Interviewer: Which surface of the target does this binder cover?

Designer: The target is a BolA-like protein from green plants, and the 86-residue minibinder covers a helical face, the neighbouring strand and the loop between them. All structures and binding changes here are computed predictions, not measurements.

Interviewer: The target sequence is: MAASPAVSADALKAKLESALQAESVSVVDTSGGCGAAFDVGVVSTLFEGKMLIARHRMIHDALKEEMGGIHALSIKAAWTPAQQQQQQPQQPSRAAQRIK

The starting binder, our first reference, is: SLSKALQEDVPELAGSPLDFMIDVWKLNPGSVFDRQELVDIFHQDLITVFKQHGYLDPRLVNKYFSVDEFVDNLFSDLREYARANQ

Structure prediction before any mutation:
Amino acid sequence: MAASPAVSADALKAKLESALQAESVSVVDTSGGCGAAFDVGVVSTLFEGKMLIARHRMIHDALKEEMGGIHALSIKAAWTPAQQQQQQPQQPSRAAQRIK
Amino acid sequence: SLSKALQEDVPELAGSPLDFMIDVWKLNPGSVFDRQELVDIFHQDLITVFKQHGYLDPRLVNKYFSVDEFVDNLFSDLREYARANQ
């Protein structure tokens, strides 16, 4: 059997769920299935009271063992459960934000 | 110098964004940071700080602070660090 499989979306999801005690995790391989680039979304109560830059650091720290094999990691959501229920407060459209 | 200004005016963001980028670079020097993602992160964090300090219109953050220039300086500092520690 293979001793060391390539980085997979399922492996990243499992790692983020356990390390961040996440209520939900979304991982999408954006490299055409090559395991080199991923979009990630995480919902966790551990993000409560933390600025976005700190939440991004928590996600990168959780994946430190996998980072050597990832060319690009894009964090599309790093929310508390309350923020998930209240739409997309992390990265709203600038135009919508400025109008509203 | 910019880090010092942040510590005085926006202490919630003074927690070493460059240190975060350096830590990621050490784990994988071949990885790339998405410039626009970082701009969006800091813009939202700055809006949050403006709201916490009672500013009436946080949409004015771009008139008082160039997040794009701040992020460009972070990338420049990371490249300098990488050159010195390759």
């Amino acid at each position: 059997m293979a001793a060391s499989p390539a980085v997979s979306a399922d492996a990243l999801k499992a790692k983020l769920e356990s390390a961040l005690q996440a209520e939900s995790v979304s991982v999408v391989d954006t490299s055409g299935g090559c395991g080199a680039a991923f979009d990630v979304g995480v919902v966790s109560t551990l993000f409560e009271g933390k600025m976005l830059i700190a939440r991004h650091r928590m996600i990168h720290d959780a994946l430190k063992e996998e980072m050597g094999g990832i060319h690009a990691l894009s964090i599309k959501a790093a929310w508390t459960p309350a923020q998930q229920q209240q739409q997309q407060p992390q990265q709203p459209s600038r135009a919508a934000q400025r109008i509203k | 110098s910019l880090s010092k200004a942040l510590q005085e005016d926006v202490p919630e963001l003074a927690g070493s964004p460059l240190d975060f980028m350096i830590d990621v670079w050490k784990l994988n020097p071949g990885s790339v940071f998405d410039r626009q993602e970082l701009v969006d992160i800091f813009h939202q964090d700055l809006i949050t700080v403006f709201k916490q300090h009672g500013y009436l219109d946080p949409r004015l953050v771009n008139k008082y602070f160039s997040v794009d220039e701040f992020v460009d300086n972070l990338f420049s500092d990371l490249r300098e660090y990488a050159r010195a520690n390759q």

Each trial mutates the reference, meaning the best binder so far. Is predicted binding worse or better with aspartate 45 to threonine?

Designer: Far worse. Asp45, in the binder's second helix, lies against target Met51 and Leu52 and hydrogen-bonds to the backbone of Leu52 and Ile53. The variant has no reliable placement on the target. Threonine, branched and uncharged, probably cannot reproduce those bonds.

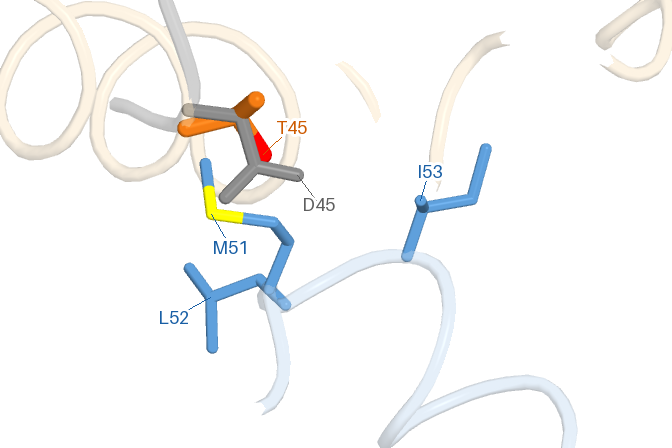
Aspartate 45 to threonine, with the old side chain gray, the new one orange, and target Met51, Leu52 and Ile53 blue. These views use one predicted model apiece and draw its polar contacts as dashes; some don't hold up in repeat predictions, and the text doesn't count them.

Interviewer: Is the glutamate 37 to phenylalanine variant expected to bind worse?

Designer: Yes, worse. Binder Glu37, also in helix 2, touches target His56 and Ser74 and hydrogen-bonds to the Ile75 backbone. With phenylalanine the pose is uncertain, perhaps because the large ring is hard to accommodate.

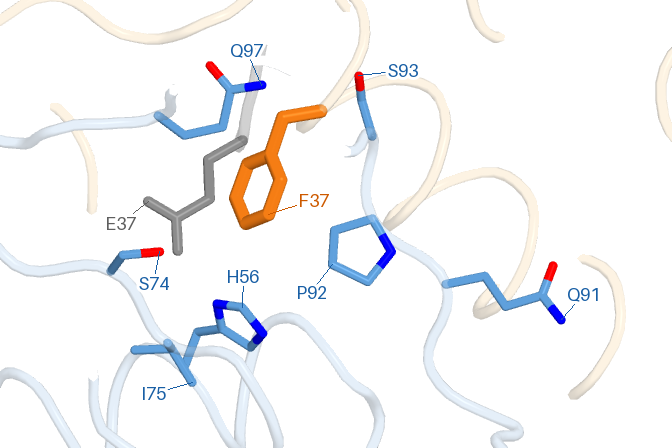
Glutamate 37 to phenylalanine, with target residues including His56, Ser74 and Ile75.

Interviewer: Does asparagine 28 to phenylalanine reduce the binder's hold?

Designer: Yes, the predicted hold is greatly reduced. From a binder loop, Asn28 hydrogen-bonds to the backbone of target Met67, Gly68 and Ile70. A phenyl ring cannot make such bonds, which may be why no convincing complex emerges.

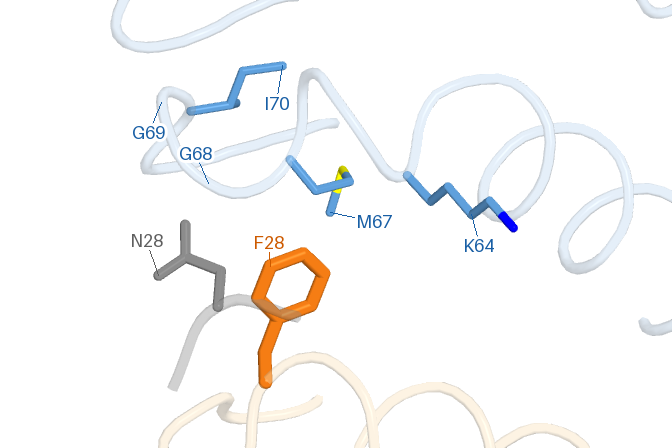
Asparagine 28 to phenylalanine, near target Met67, Gly68 and Ile70.

Interviewer: Is binding worse or better with glycine 30 to proline?

Designer: Far worse in the prediction. Gly30, in the same binder loop, makes a backbone hydrogen bond to target His71. The variant cannot be placed with confidence. Proline's ring restricts the backbone and may distort the loop.

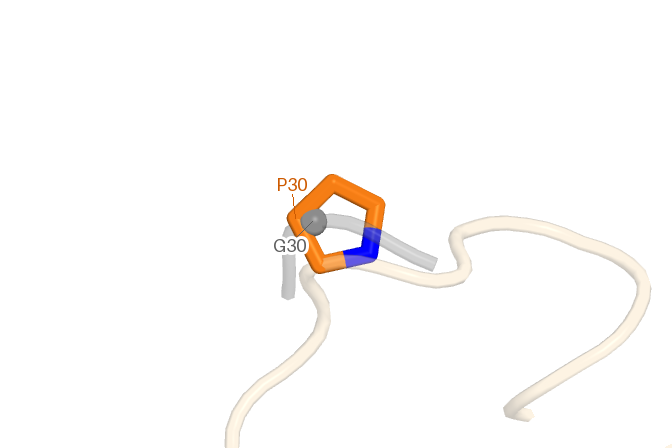
Glycine 30 to proline, with no target residue close enough to draw.

Interviewer: Will aspartate 23 to glutamate, together with glycine 30 to lysine, make it bind worse?

Designer: No, it is predicted to bind about equally, so neither is kept. In binder helix 1, Glu23 preserves aspartate's salt bridge to target Arg57, though it sits near the like charge of target Asp61. Binder Lys30 retains the backbone bond to target His71.

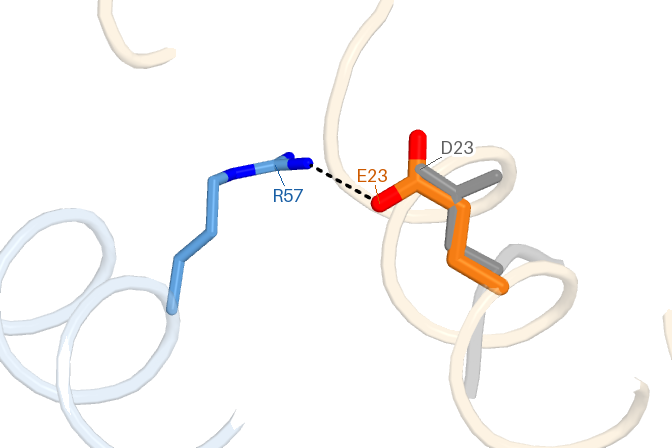
Aspartate 23 to glutamate, beside target Arg57.

Interviewer: Does aspartate 23 to leucine loosen the hold?

Designer: Yes, the modelled hold is much weaker. Leucine has no charge to pair with target Arg57, and the binder's position becomes uncertain. Alongside the glutamate trial, this suggests that negative charge matters here more than exact length.

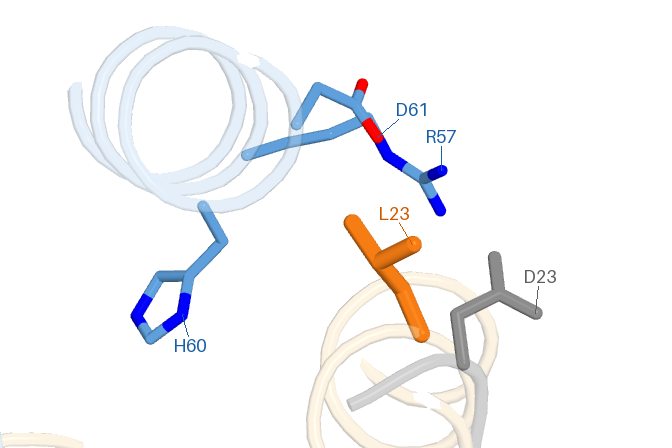
Aspartate 23 to leucine, with target Arg57, His60 and Asp61.

Interviewer: Is predicted binding worse or better with aspartate 45 to glutamate?

Designer: Far worse, so the starting design remains the reference. The charge is preserved, yet no dependable pose results. One extra methylene probably puts the carboxylate out of register with the backbone of target Leu52 and Ile53.

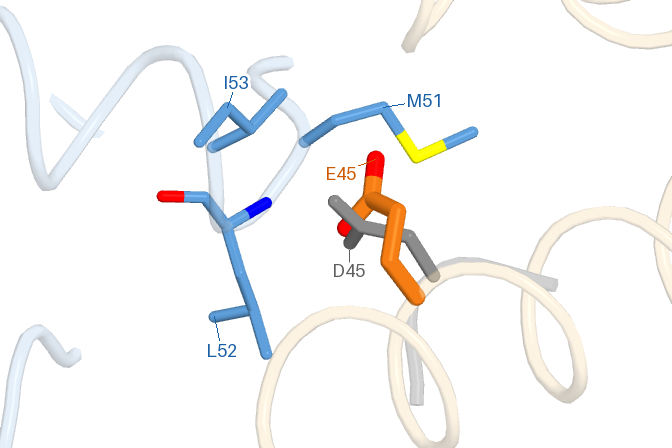
Aspartate 45 to glutamate, laid onto the reference pose beside target Met51, Leu52 and Ile53.

Interviewer: Is a variant with serine 31 to phenylalanine and asparagine 62 to histidine going to bind worse?

Designer: No, it is predicted to bind far better, and it becomes the reference. In the binder loop, Ser31 only grazes target Ile70 and His71, whereas Phe31 nestles against His60, Met67, Ile70, His71, Ala72 and Leu73. Binder Asn28 loses its packing against target Met67. Position 62, in binder helix 3, has no consistent target contact before or after. Filling a partly hydrophobic pocket with the ring is the likely explanation, although neither mutation is tested alone.

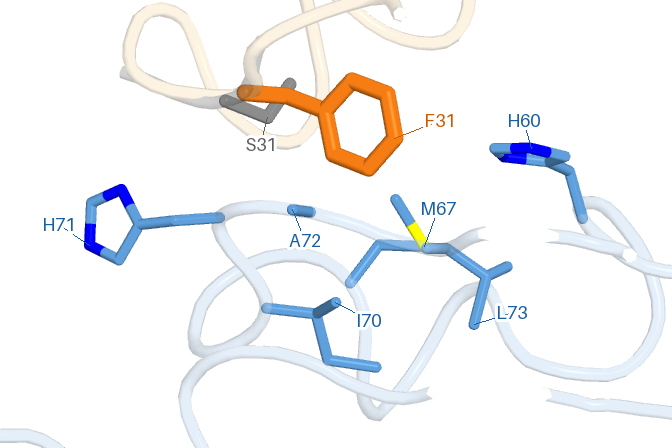
Serine 31 to phenylalanine, among target His60, Met67, Ile70, His71, Ala72 and Leu73.

Interviewer: Does glycine 30 to alanine weaken that reference's hold?

Designer: No, the predicted hold is about the same, and glycine stays. Alanine rests against target His71, which glycine only brushes in this reference, while binder Val49 loses contact with target Met51. There seems to be room for a methyl group, but little reward.

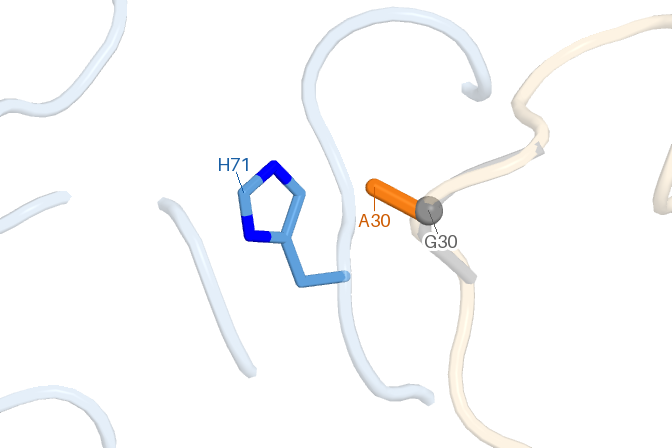
Glycine 30 to alanine, beside target His71.

Interviewer: Is binding worse or better with proline 17 to tyrosine?

Designer: Better, as modelled, so Tyr17 joins the reference. Pro17, in binder helix 1, makes no lasting target contact, while tyrosine reaches target Ile53. Covering that hydrophobic side chain may help, as may removing a proline from a helix. Elsewhere, binder Val32 gains packing against target His71, binder Ile41 and Phe42 leave target Ile53, and binder Asn28 loses its bond to target Gly68.

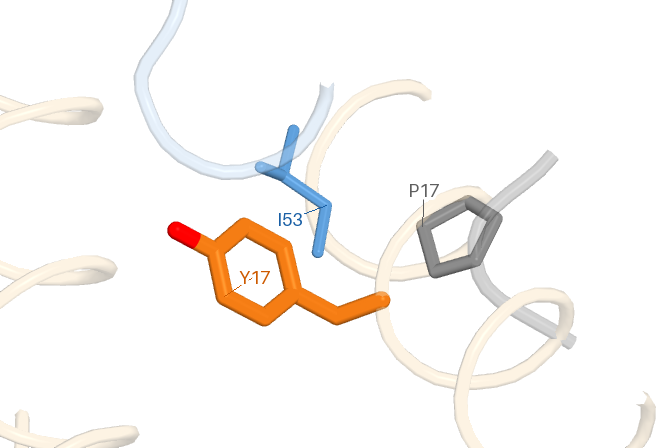
Proline 17 to tyrosine, beside target Ile53.

Interviewer: Is the glycine 30 to aspartate variant expected to bind worse?

Designer: No, about equally, and the reference stands. Binder position 30 loses its backbone bond to target His71, and binder Val32 its packing there, while binder Asn28 regains its bond to target Gly68. The bond from position 30 therefore looks dispensable.

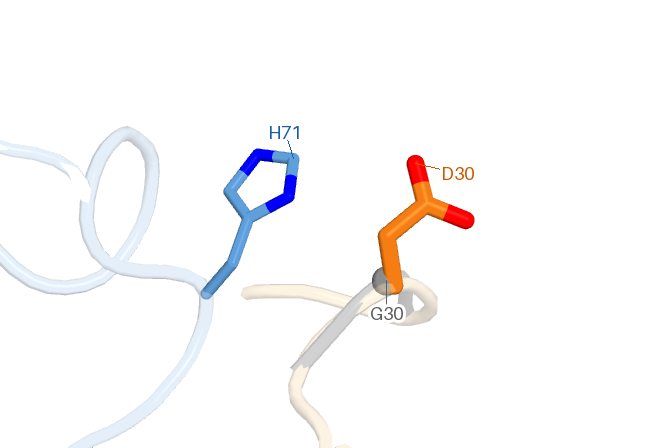
Glycine 30 to aspartate, near target His71.

Interviewer: Do tyrosine 17 to glutamine and leucine 27 to phenylalanine together reduce the hold?

Designer: Yes, the computed hold falls sharply. Binder Gln17 still touches target Ile53. Further along helix 1, Leu27 contacts target Lys64 and Met67, but Phe27 keeps only Lys64. Binder Glu37 and Ile41 gain contacts with target Ser74 and Ile53, respectively. Poorer fit at 27 or the missing ring at 17 could be responsible, and this trial cannot separate them.

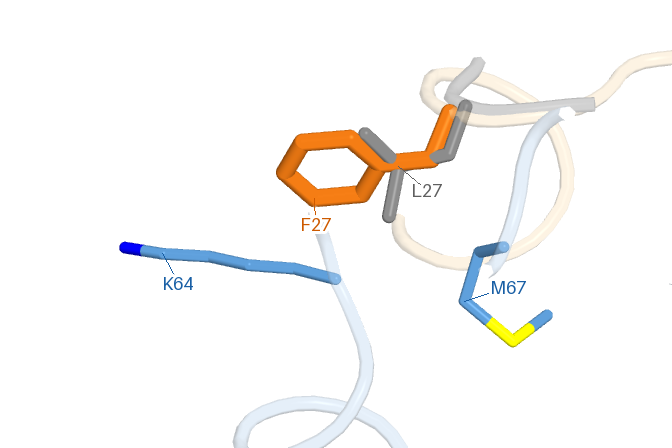
Leucine 27 to phenylalanine, with target Lys64 and Met67.

Interviewer: Is predicted binding worse or better with aspartate 34 to glycine plus aspartate 45 to arginine?

Designer: Far worse, with no trustworthy pose. Binder Asp34, in the loop, hardly meets target Ser74. Long, positive arginine seems a poor substitute for binder Asp45 against the backbone of target Leu52 and Ile53, although glycine could also loosen the loop.

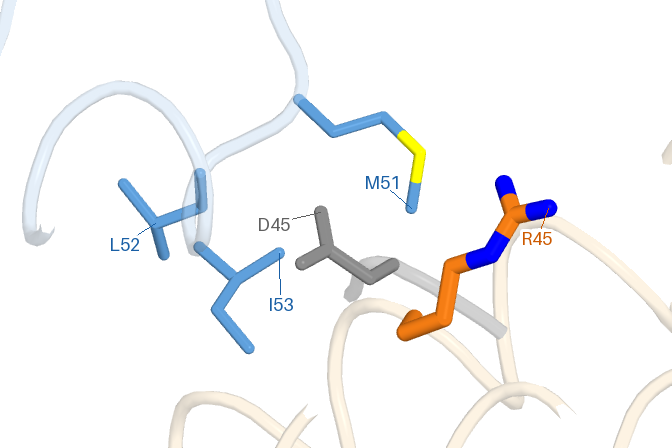
Aspartate 45 to arginine, with target Met51, Leu52 and Ile53.

Interviewer: Will tyrosine 17 to phenylalanine with phenylalanine 20 to asparagine bind worse?

Designer: No, about equally in the prediction, and neither is carried forward. Binder Phe17 keeps the contact with target Ile53. Asn20, also in helix 1, still touches target Ile53 and Arg57, and replaces packing against His60 with a hydrogen bond. Binder Ser16 and Val24 each gain a contact, while Gly30 and Phe31 each lose one, so the changes may balance out.

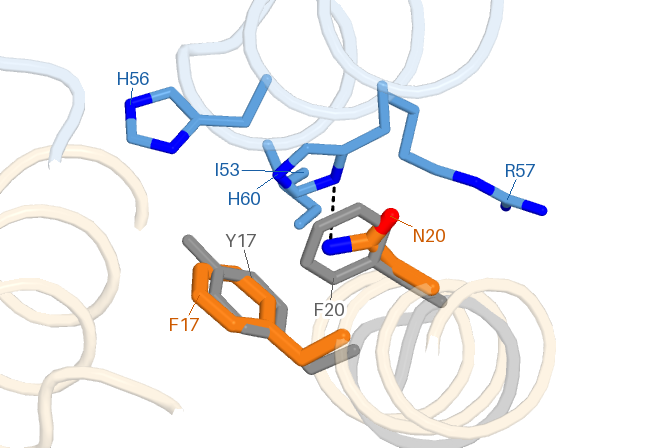
Tyrosine 17 to phenylalanine and phenylalanine 20 to asparagine, with target Ile53, His56, Arg57 and His60.

Interviewer: Does aspartate 45 to leucine reduce the hold?

Designer: Yes, the predicted hold is far weaker. Leucine touches target Met51 and Ile53, but the hydrogen bonds to the backbone disappear and the binder shifts. Binder Asp34 gains a hydrogen bond to target Ser74 and a salt bridge to Lys76, apparently without making up the loss.

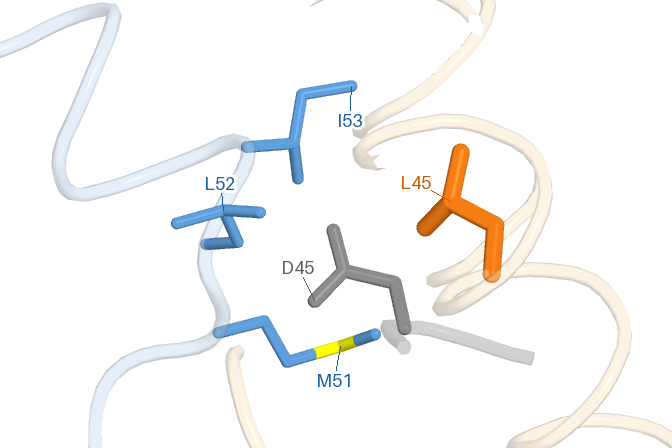
Aspartate 45 to leucine, with target Met51, Leu52 and Ile53.

Interviewer: Is binding worse or better with glutamine 44 to tyrosine?

Designer: Neither; predicted binding is essentially unchanged, and glutamine stays. Both side chains lean on target Leu52 from binder helix 2, so the ring appears to add little.

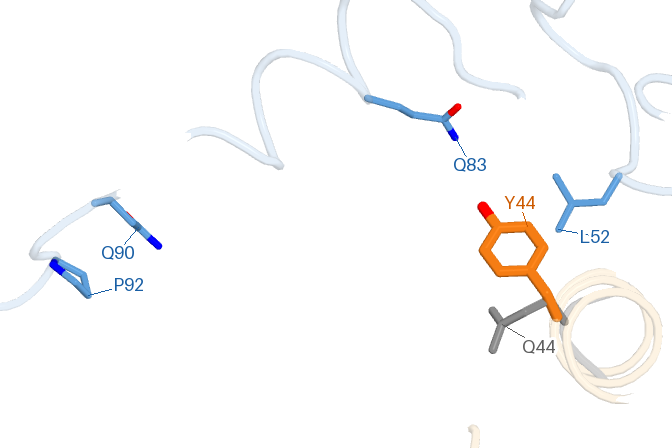
Glutamine 44 to tyrosine, with target Leu52, Gln83, Gln90 and Pro92.

Interviewer: Is the glutamate 37 to isoleucine variant expected to bind worse?

Designer: No, about equally, so the reference stays. The pose shifts, and isoleucine touches target Ser74 in place of glutamate's contacts with His56 and Ile75. The hydrogen bond to that backbone thus seems optional here. Phenylalanine's earlier result may reflect its shape, or the different reference.

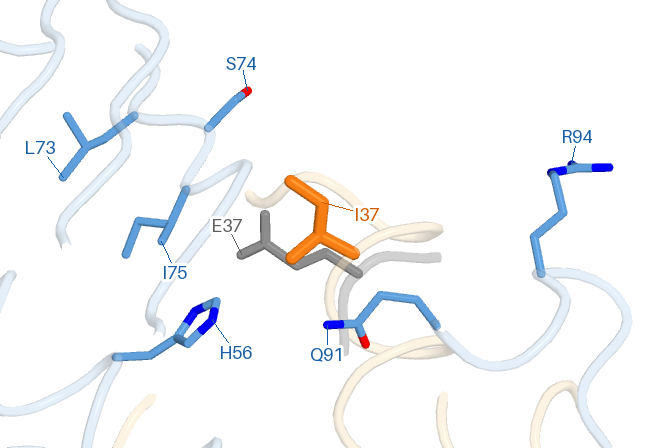
Glutamate 37 to isoleucine, with target residues including His56, Leu73, Ser74 and Ile75.

Interviewer: Do asparagine 28 to tryptophan and aspartate 34 to phenylalanine reduce the hold?

Designer: Yes, the modelled hold is greatly reduced. Neither new ring keeps steady contact with the target. The bonds from binder Asn28 to the backbone of target Met67 and Ile70 vanish, the pose moves, and binder Phe31 loses target Ile70. This echoes the earlier trial at position 28, though the mutation at 34 may contribute.

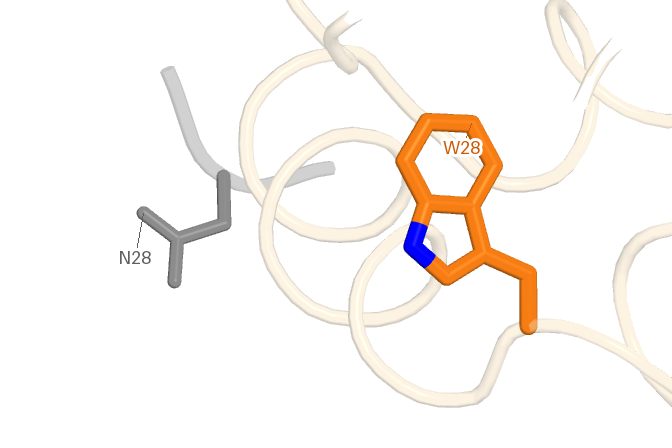
Asparagine 28 to tryptophan, with the old binder laid onto the new pose and no target residue close enough to draw.

Interviewer: Which design ranks best overall?

Designer: The one carrying proline 17 to tyrosine, serine 31 to phenylalanine and asparagine 62 to histidine. It is predicted to bind far better than the start, with a confidently modelled interface.

Its sequence is: SLSKALQEDVPELAGSYLDFMIDVWKLNPGFVFDRQELVDIFHQDLITVFKQHGYLDPRLVHKYFSVDEFVDNLFSDLREYARANQ

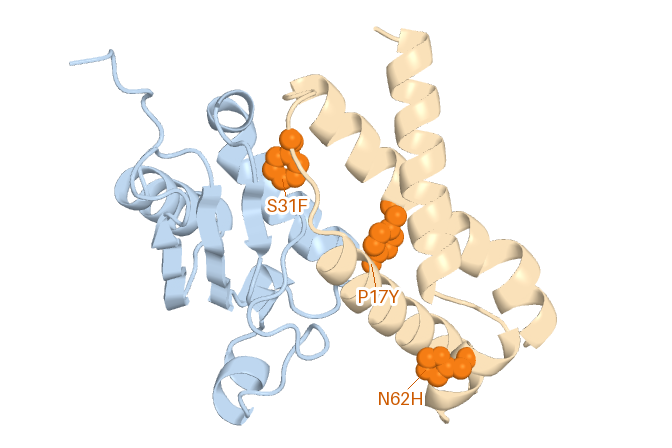
The whole final complex, with the target pale blue, the binder pale orange and the side chains that differ from the start as orange spheres.

Interviewer: What does this target want from a binder?

Designer: The predictions favor short polar side chains that bond to the target's backbone: binder Asp45 at target Leu52 and Ile53, and binder Asn28 at target Met67 and Ile70. They also favor a negative charge at binder position 23, facing target Arg57.

Around those anchors, they favor an aromatic ring at binder position 17 against target Ile53 and, judging from a paired mutation, Phe31 in the pocket lined by target His60, Met67 and Leu73. Leucine remains the safer choice at binder position 27.

Binder positions 30, 37 and 44 tolerate some variety without gain, as does 20 in a paired trial. The predictions argue against proline at 30, phenylalanine at 37, large rings at 28, leucine at 23 and every tested replacement of Asp45, even glutamate.